Substitutions in a nanobody directed at a RidA family protein

A phenylalanine on a helix, with leucines, a proline and several acidic side chains nearby, marked the modelled nanobody site on a RidA family protein from Streptomyces flavofungini. All structures and binding effects described here were predicted by computation, and none was measured.

Target sequence: MTGDIRRVSSGGPWEESIGYSRAVALPSGLVLVSGCTSVVDGAIDAGTPYQQTLNAFQVAFDALKKVGLGPEHVVRTRMYLTHARDVEDVGRAHKELFDAVRPAASMLIVSGFIDPSLVVEVEVEAYAPPGAGDGA

Starting nanobody, numbered sequentially along the chain: QVQLQESGGGLVQPGGSLRLSCAASGSISKIVSMGWYRQTPGNQRELVATIILERYPIYADSLKGRFTISRENAENTVYLQMNSLKPEDTAIYYCKYIIFRRGGGSNDYWGQGTQVTVSS

Modelled complex:
């Protein structure tokens, strides 16, 4: 195997200014998705913690789709919250999205994000062994 | 108020096909997921397939390849195409929607169930 690492861009301004990829896919089948926040059509959508969580995971799933994966391939989630009071809303969104998948998950409280209107950020790691998409 | 209407069940021979449908009506805001579960007597409901956020299908591992979930964009309707049916697919099939609502209460909505029977 040539071992090429694939780097996925979403065209965001932070990718260029900080030097990161939206997602990185390894030849082994591991895919790492950078932290996602509630961005809809290029703009922050500062709804409730529940809504921000749904939007943030949507961004992550769209990145996975670019490498041929989806929510069923997610093996790890991390949820970073600015306020402990939001755990129930964020947890409900996570359950609604992942109850059929049951990834390893962490929920942590952090001091904040780049934009103060954001109250949650999520990370995902996904995995499909080489050739899993060829299961025909 | 959300109401679910299921259809398409019935009796079929092994190797046959059925297509289930489930339409949601009423006050529909944001659909988080739409899909299908099934249940045999004495057992818990188990996932068959669901569509997350209107475009990401997930299937139970054992059913992948035989069943296909799809949705109708113009209507709040989810379909389950079941091919190559086997006697072990005999069950009551329930549609389930998760629909976001402002305020409290459950986001889960279940259909009444439709019987699928596969017998030689």
């Amino acid at each position: 195997m040539t071992g090429d690492i694939r780097r996925v861009s979403s065209g965001g301004p932070w990718e260029e200014s900080i030097g990161y990829s939206r997602a990185v896919a390894l030849p082994s089948g591991l895919v790492l998705v950078s932290g996602c926040t509630s961005v809809v059509d290029g703009a922050i959508d500062a709804g409730t913690p529940y809504q921000q969580t749904l939007n943030a995971f949507q961004v992550a799933f769209d990145a996975l789709k670019k490498v041929g994966l989806g929510p069923e391939h997610v093996v790890r989630t991390r949820m970073y919250l600015t306020h402990a009071r939001d755990v129930e809303d964020v947890g409900r969104a996570h359950k609604e999205l992942f109850d059929a998948v049951r990834p390893a998950a962490s929920m942590l409280i952090v001091s904040g994000f780049i934009d103060p209107s954001l109250v949650v950020e999520v990370e995902v790691e996904a995995y499909a062994p080489p050739g899993a998409g060829d299961g025909a | 108020q959300v109401q679910l209407q299921e259809s398409g069940g019935g009796l079929v021979q092994p190797g046959g096909s059925l297509r289930l449908s489930c339409a949601a009506s009423g006050s529909i805001s944001k659909i988080v997921s739409m899909g299908w579960y099934r249940q045999t007597p004495g057992n818990q409901r188990e996932l068959v397939a669901t569509i997350i956020l209107e475009r990401y299908p997930i299937y139970a591992d054992s059913l992948k390849g035989r069943f296909t979930i799809s949705r109708e964009n113009a209507e709040n309707t989810v379909y389950l195409q079941m091919n190559s049916l086997k006697p072990e697919d005999t069950a009551i099939y329930y549609c389930k929607y998760i629909i976001f609502r402002r305020g409290g209460g459950s986001n889960d909505y279940w259909g009444q169930g439709t019987q699928v029977t596969v017998s030689s």

In the starting model, binder CDR2 residues Ile52, Leu53, Arg55 and Tyr56 covered the area around target Phe61. Binder Val32 in CDR1 met target Leu54, framework Leu47 met target Ala100, and CDR3 residues Ile98 and Phe100 met target Glu96 and Tyr50, respectively. Each variant was built from and compared with the current lead, initially this nanobody.

With lysine in place of both binder Arg55 and Pro57, predicted affinity was essentially unchanged. Lys55 preserved the salt bridge to target Asp62, suggesting that either positive side chain served, and Lys57 only grazed target Glu72, as proline had. Neither substitution was kept.

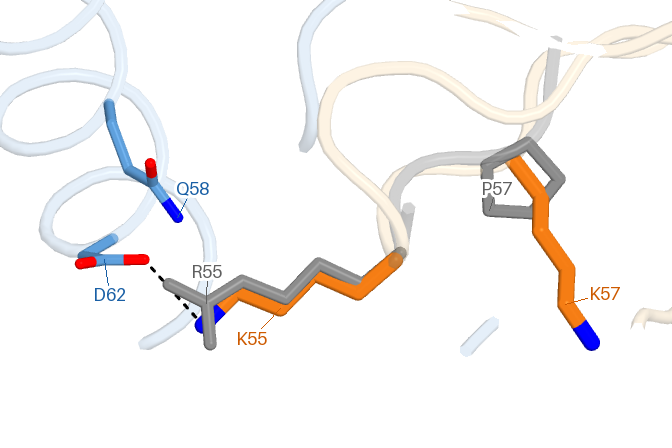
Lysine in place of binder Arg55 and Pro57, with old side chains gray, new ones orange, and target Gln58 and Asp62 blue. Throughout, dashed lines are the polar contacts of just the one model drawn; some don't hold up in repeat predictions, and the text doesn't count them.

Arginine in place of binder Ile98 was strongly disfavored by the calculation. Isoleucine had rested against target Glu96, whereas the variant could not be placed reliably. Although arginine can pair with glutamate, this position may have needed a compact nonpolar side chain.

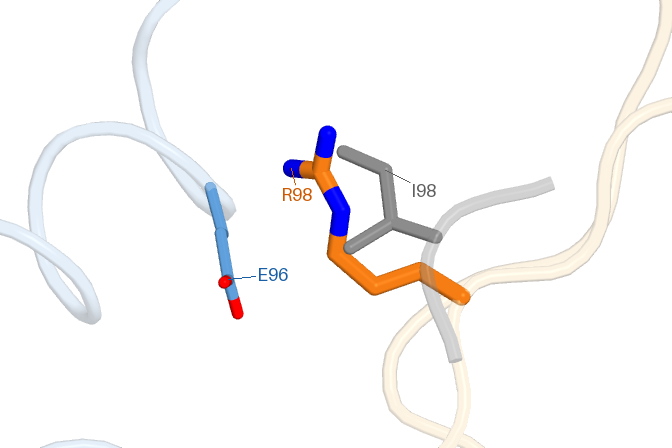
Arginine in place of binder Ile98, with target Glu96.

A variant with tyrosine in place of binder Lys30 and asparagine in place of Ile58 scored far below the current lead. Lys30 had made no consistent contact, while Ile58 had brushed target Pro71, Glu72, Ala100 and Val101. No dependable binding mode emerged. Polar asparagine may have suited that largely nonpolar patch poorly, but the substitutions were not separated.

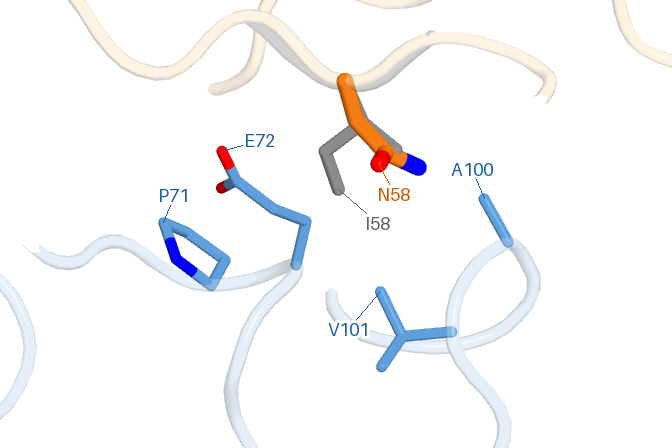
Asparagine in place of binder Ile58, overlaid on the earlier pose, with target Pro71, Glu72, Ala100 and Val101.

With isoleucine in place of binder Val32 and serine in place of Tyr56, predicted affinity fell sharply, and the nanobody's position became uncertain. Val32 had lain against target Leu54. Tyr56 had covered target Phe61 and Pro71 and hydrogen-bonded to Gln58 and Asp62. Serine was probably too short to span that surface, although either substitution could have contributed.

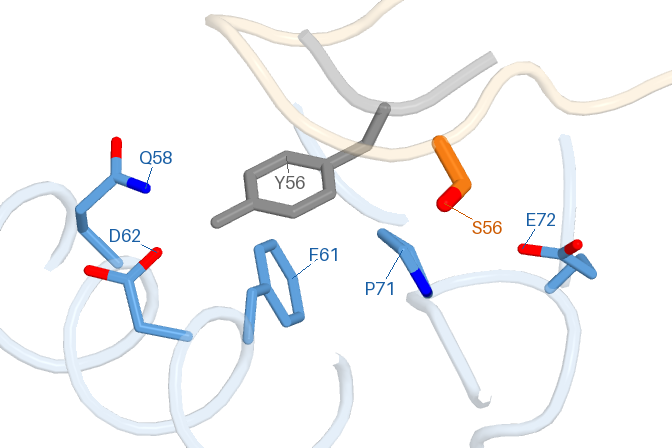
Serine in place of binder Tyr56, overlaid on the earlier pose, with target Gln58, Phe61, Asp62 and Pro71.

Threonine in place of binder Phe100 was favored by the calculation, and this variant became the current lead. The ring had packed against target Tyr50, whereas the smaller, more polar threonine only skimmed Tyr50, Gln51 and Leu54. Binder Arg101 also came near the similarly charged target Arg92. These contacts did not explain the gain.

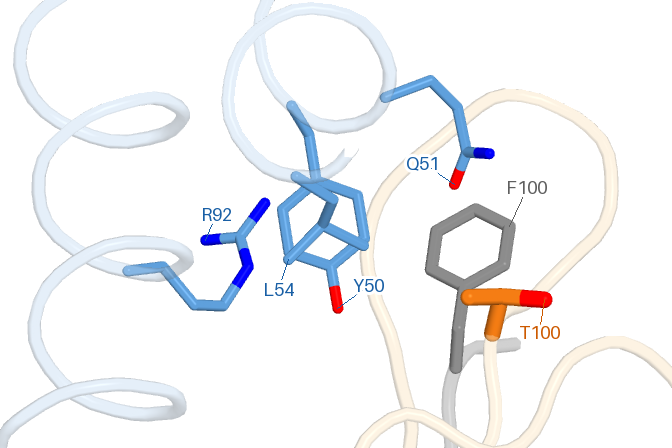
Threonine in place of binder Phe100, with target Tyr50, Gln51, Leu54 and Arg92.

Lysine in place of binder Arg55, with glycine in place of Ser106, scored about level with the current lead and was not retained. The salt bridge to target Asp62 again survived. Serine's hydrogen bond to target Glu96 gave way to bonds from the glycine backbone to target Tyr50 and Glu96. Binder Ile58 and Thr100 gained packing while Leu47 and Ile52 lost it, perhaps an even exchange.

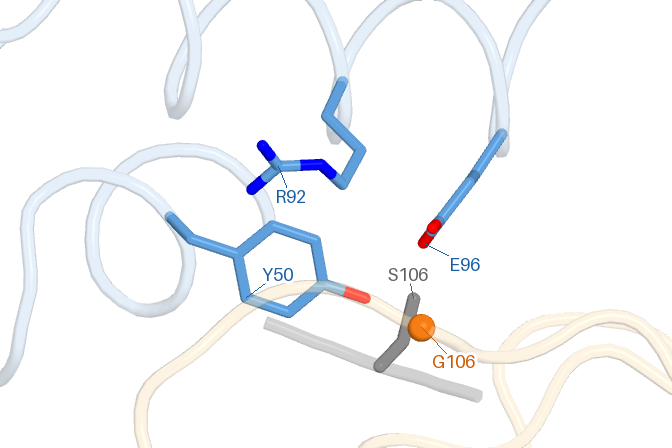
Glycine in place of binder Ser106, with target Tyr50, Arg92 and Glu96.

For aspartate in place of binder Val32, the predicted effect was strongly negative. Valine had made a hydrophobic contact with target Leu54, and the variant yielded no reliable complex. The cost of stripping water from a carboxylate beside a leucine was a plausible cause.

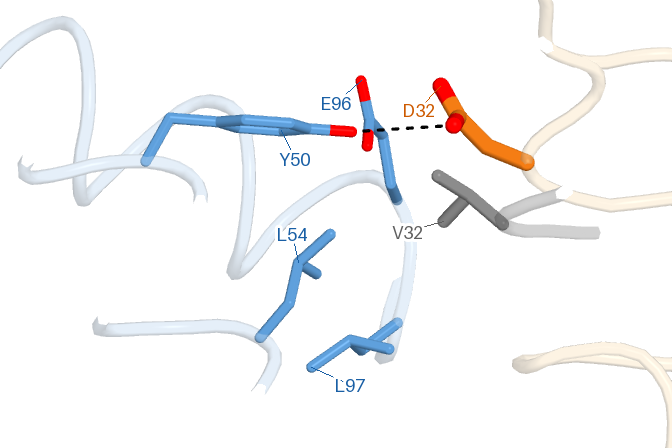
Aspartate in place of binder Val32, with target Tyr50, Leu54, Glu96 and Leu97.

Isoleucine in place of binder Val32, this time alone, scored far below the current lead. It still met target Leu54, and binder Ile58 gained packing against target Ala100, so the contacts offered no clear explanation. Sensitivity to a single added methylene group suggested a tight limit on size or shape.

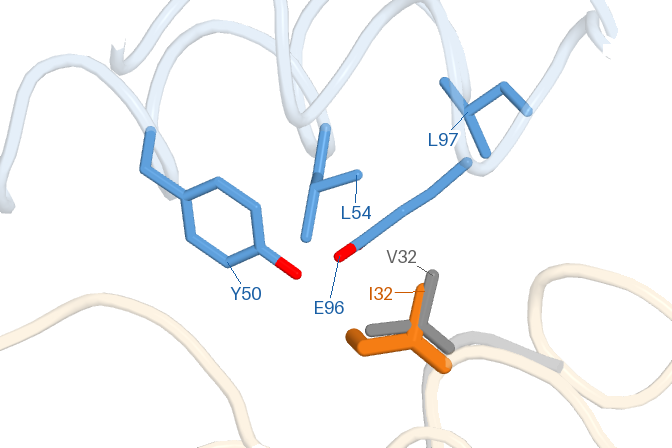
Isoleucine in place of binder Val32, with target Tyr50, Leu54, Glu96 and Leu97.

With valine in place of binder Ile52 and arginine in place of Tyr59, predicted affinity rose, and both were carried forward. Val52 kept the contact with target Leu97 and added Pro71. Tyr59 had lacked a steady partner, but Arg59 formed a salt bridge and a backbone hydrogen bond with target Glu72. Binder Ile58 settled against target Pro71 and Glu72, while binder Tyr56 lost its hydrogen bond to target Gln58. Like-charge approaches of binder Arg101 to target Arg92 and binder Asp108 to target Glu96 also disappeared. Charge pairing and closer seating of CDR2 may both have helped, but neither substitution was tested alone.

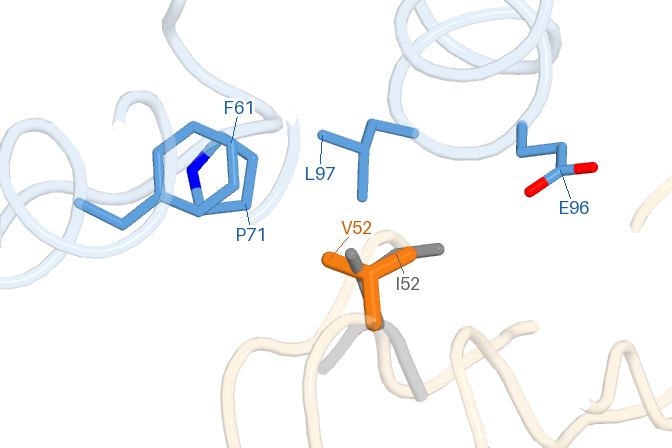
Valine in place of binder Ile52, with target Phe61, Pro71, Glu96 and Leu97.

Tyrosine in place of both binder Ile58 and Arg59 was heavily disfavored. Tyr58 kept contact with target Glu72 and Val101 but exchanged Pro71 for Ala100, hydrogen-bonding to its backbone. Tyr59 made no lasting contact. Losing the salt bridge and backbone bond to target Glu72 may have outweighed the additions, which included a restored bond from binder Tyr56 to target Gln58.

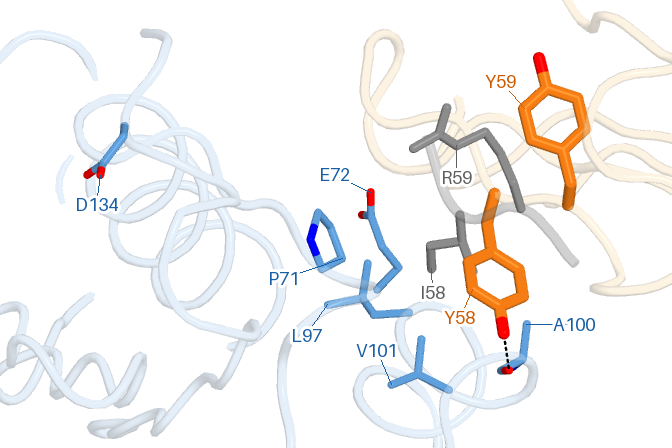
Tyrosine in place of binder Ile58 and Arg59, with target Pro71, Glu72, Ala100 and Val101.

With serine in place of binder Val52 and isoleucine in place of Leu53, predicted affinity decreased greatly, and no trustworthy arrangement was found. Val52 had contacted target Pro71 and Leu97, and Leu53 had fitted among target Leu54, Gln58, Phe61 and Leu97. A hydroxyl in this hydrophobic area, altered branching, or both could have spoiled the fit.

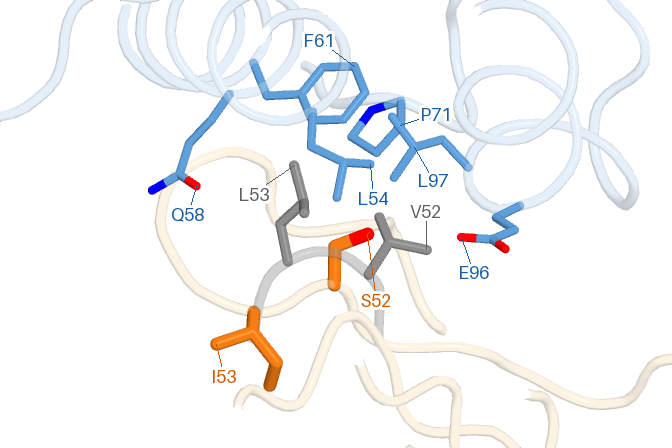
Serine in place of binder Val52 and isoleucine in place of Leu53, overlaid on the earlier pose, with target Leu54, Phe61, Pro71 and Leu97.

Leucine in place of binder Thr100, with threonine in place of Ser106, scored far below the current lead. Leu100 packed against target Tyr50, as Thr100 by then did. Thr106 kept the hydrogen bond to target Glu96, added one to Arg92 and also reached Tyr50. The decline was not evident from these contacts.

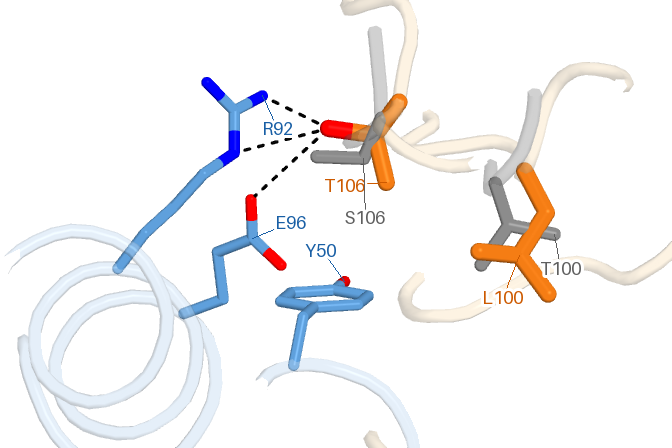
Leucine in place of binder Thr100 and threonine in place of Ser106, with target Tyr50, Arg92 and Glu96.

For asparagine in place of both binder Leu53 and Ser106, the predicted effect was strongly negative, and the complex was poorly defined. An amide was probably a poor match for the nonpolar surface of target Leu54, Phe61 and Leu97, although disturbing serine's hydrogen bond to target Glu96 could also have mattered.

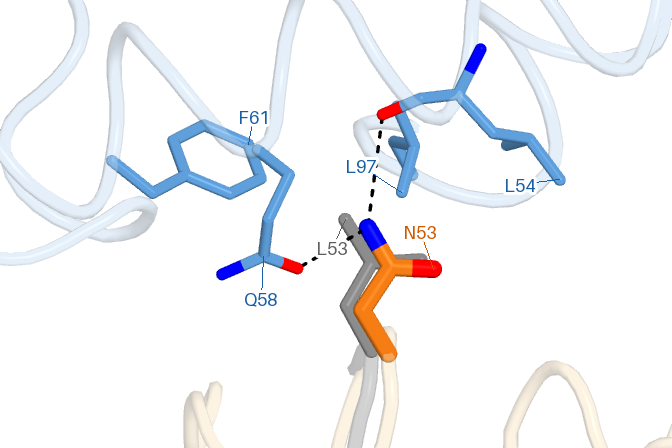
Asparagine in place of binder Leu53, with target Leu54, Gln58, Phe61 and Leu97.

With phenylalanine in place of binder Tyr56 and aspartate in place of Arg101, predicted affinity increased, and the variant became the current lead. Phe56 gave up the hydrogen bond to target Asp62 but still packed against Phe61, Asp62 and Pro71, and now also Lys65. This suggested that the ring mattered more than its hydroxyl. Binder position 101 had no stable contact before or after, yet its charge reversal might have acted at a distance, so the gain belonged to the pair.

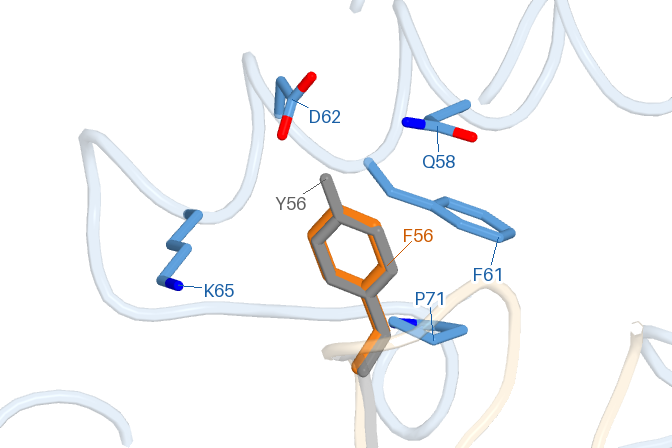
Phenylalanine in place of binder Tyr56, with target Phe61, Asp62, Lys65 and Pro71.

Arginine in place of binder Val32, with leucine in place of Phe56, was strongly disfavored, and the variant had no convincing placement. A long, charged side chain beside target Leu54 and loss of the ring over target Phe61 and Pro71 were both plausible causes.

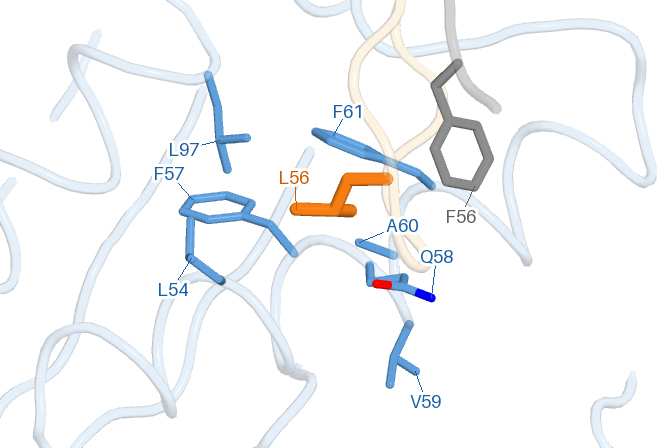
Leucine in place of binder Phe56, overlaid on the earlier pose, with target Leu54, Gln58, Phe61 and Leu97.

For tyrosine in place of binder Thr100 and tryptophan in place of Gly104, the predicted effect was about neutral, and neither was kept. Tyr100 maintained packing against target Tyr50, while Trp104 lost glycine's backbone hydrogen bond to target Arg92 and found no steady partner. That bond appeared dispensable here, and a ring at binder position 100 was not always penalized.

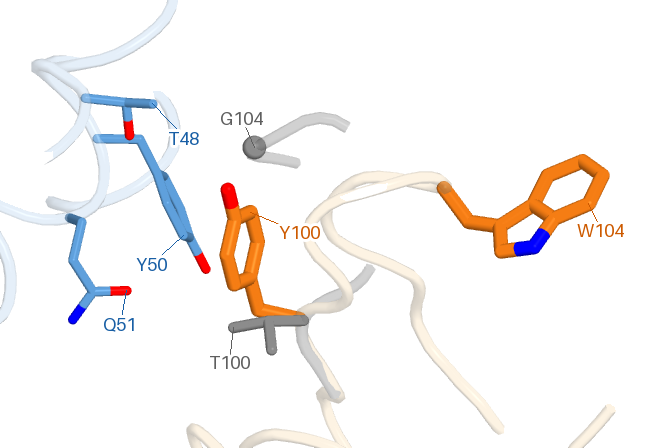
Tyrosine in place of binder Thr100 and tryptophan in place of Gly104, with target Thr48, Tyr50 and Gln51.

With arginine in place of binder Val32 and methionine in place of Arg59, predicted affinity fell steeply. Arg32 still met target Leu54 and added a hydrogen bond to Gln51, but uncharged Met59 scarcely reached target Glu72. Packing of binder Ile58 against target Glu72 and binder Thr100 against target Tyr50 was also lost. Crowding by arginine, the missing salt bridge, or both may have been responsible.

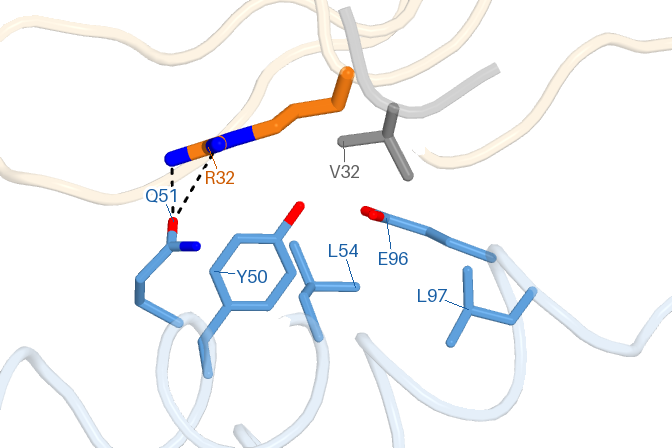
Arginine in place of binder Val32, with target Tyr50, Gln51 and Leu54.

The best design overall carried the new residues Val52, Phe56, Arg59, Thr100 and Asp101. It scored far above the starting nanobody, and its interface was predicted with confidence.

Final sequence: QVQLQESGGGLVQPGGSLRLSCAASGSISKIVSMGWYRQTPGNQRELVATIVLERFPIRADSLKGRFTISRENAENTVYLQMNSLKPEDTAIYYCKYIITDRGGGSNDYWGQGTQVTVSS

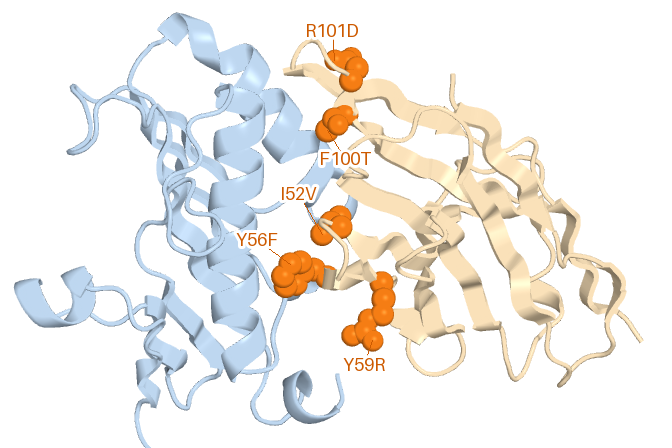
The final complex, with the target pale blue, the binder pale orange and side chains differing from the start as orange spheres.

Overall, the predictions favored a hydrophobic CDR2 over target Phe61, Pro71, Leu97 and Val101, with aliphatic side chains at binder positions 52, 53 and 58 and an aromatic ring at 56. Around it they favored positive charges facing the target's acids: arginine or lysine at binder position 55 for target Asp62, and binder Arg59 and framework Lys64 for target Glu72. Binder Val32, Leu47 and Ile98 supplied further packing against target Leu54, Ala100 and Glu96, respectively. Threonine suited binder position 100 beside target Tyr50, while the hydrogen bonds from binder Gly104 and Ser106 to the target's Arg92 and Glu96 region appeared more open to change. The calculations argued most directly against enlarging or charging binder Val32 and against arginine at position 98. Paired substitutions also cautioned against polar side chains in the hydrophobic part of CDR2, removal of the ring at binder position 56, and loss of the positive charge at 59.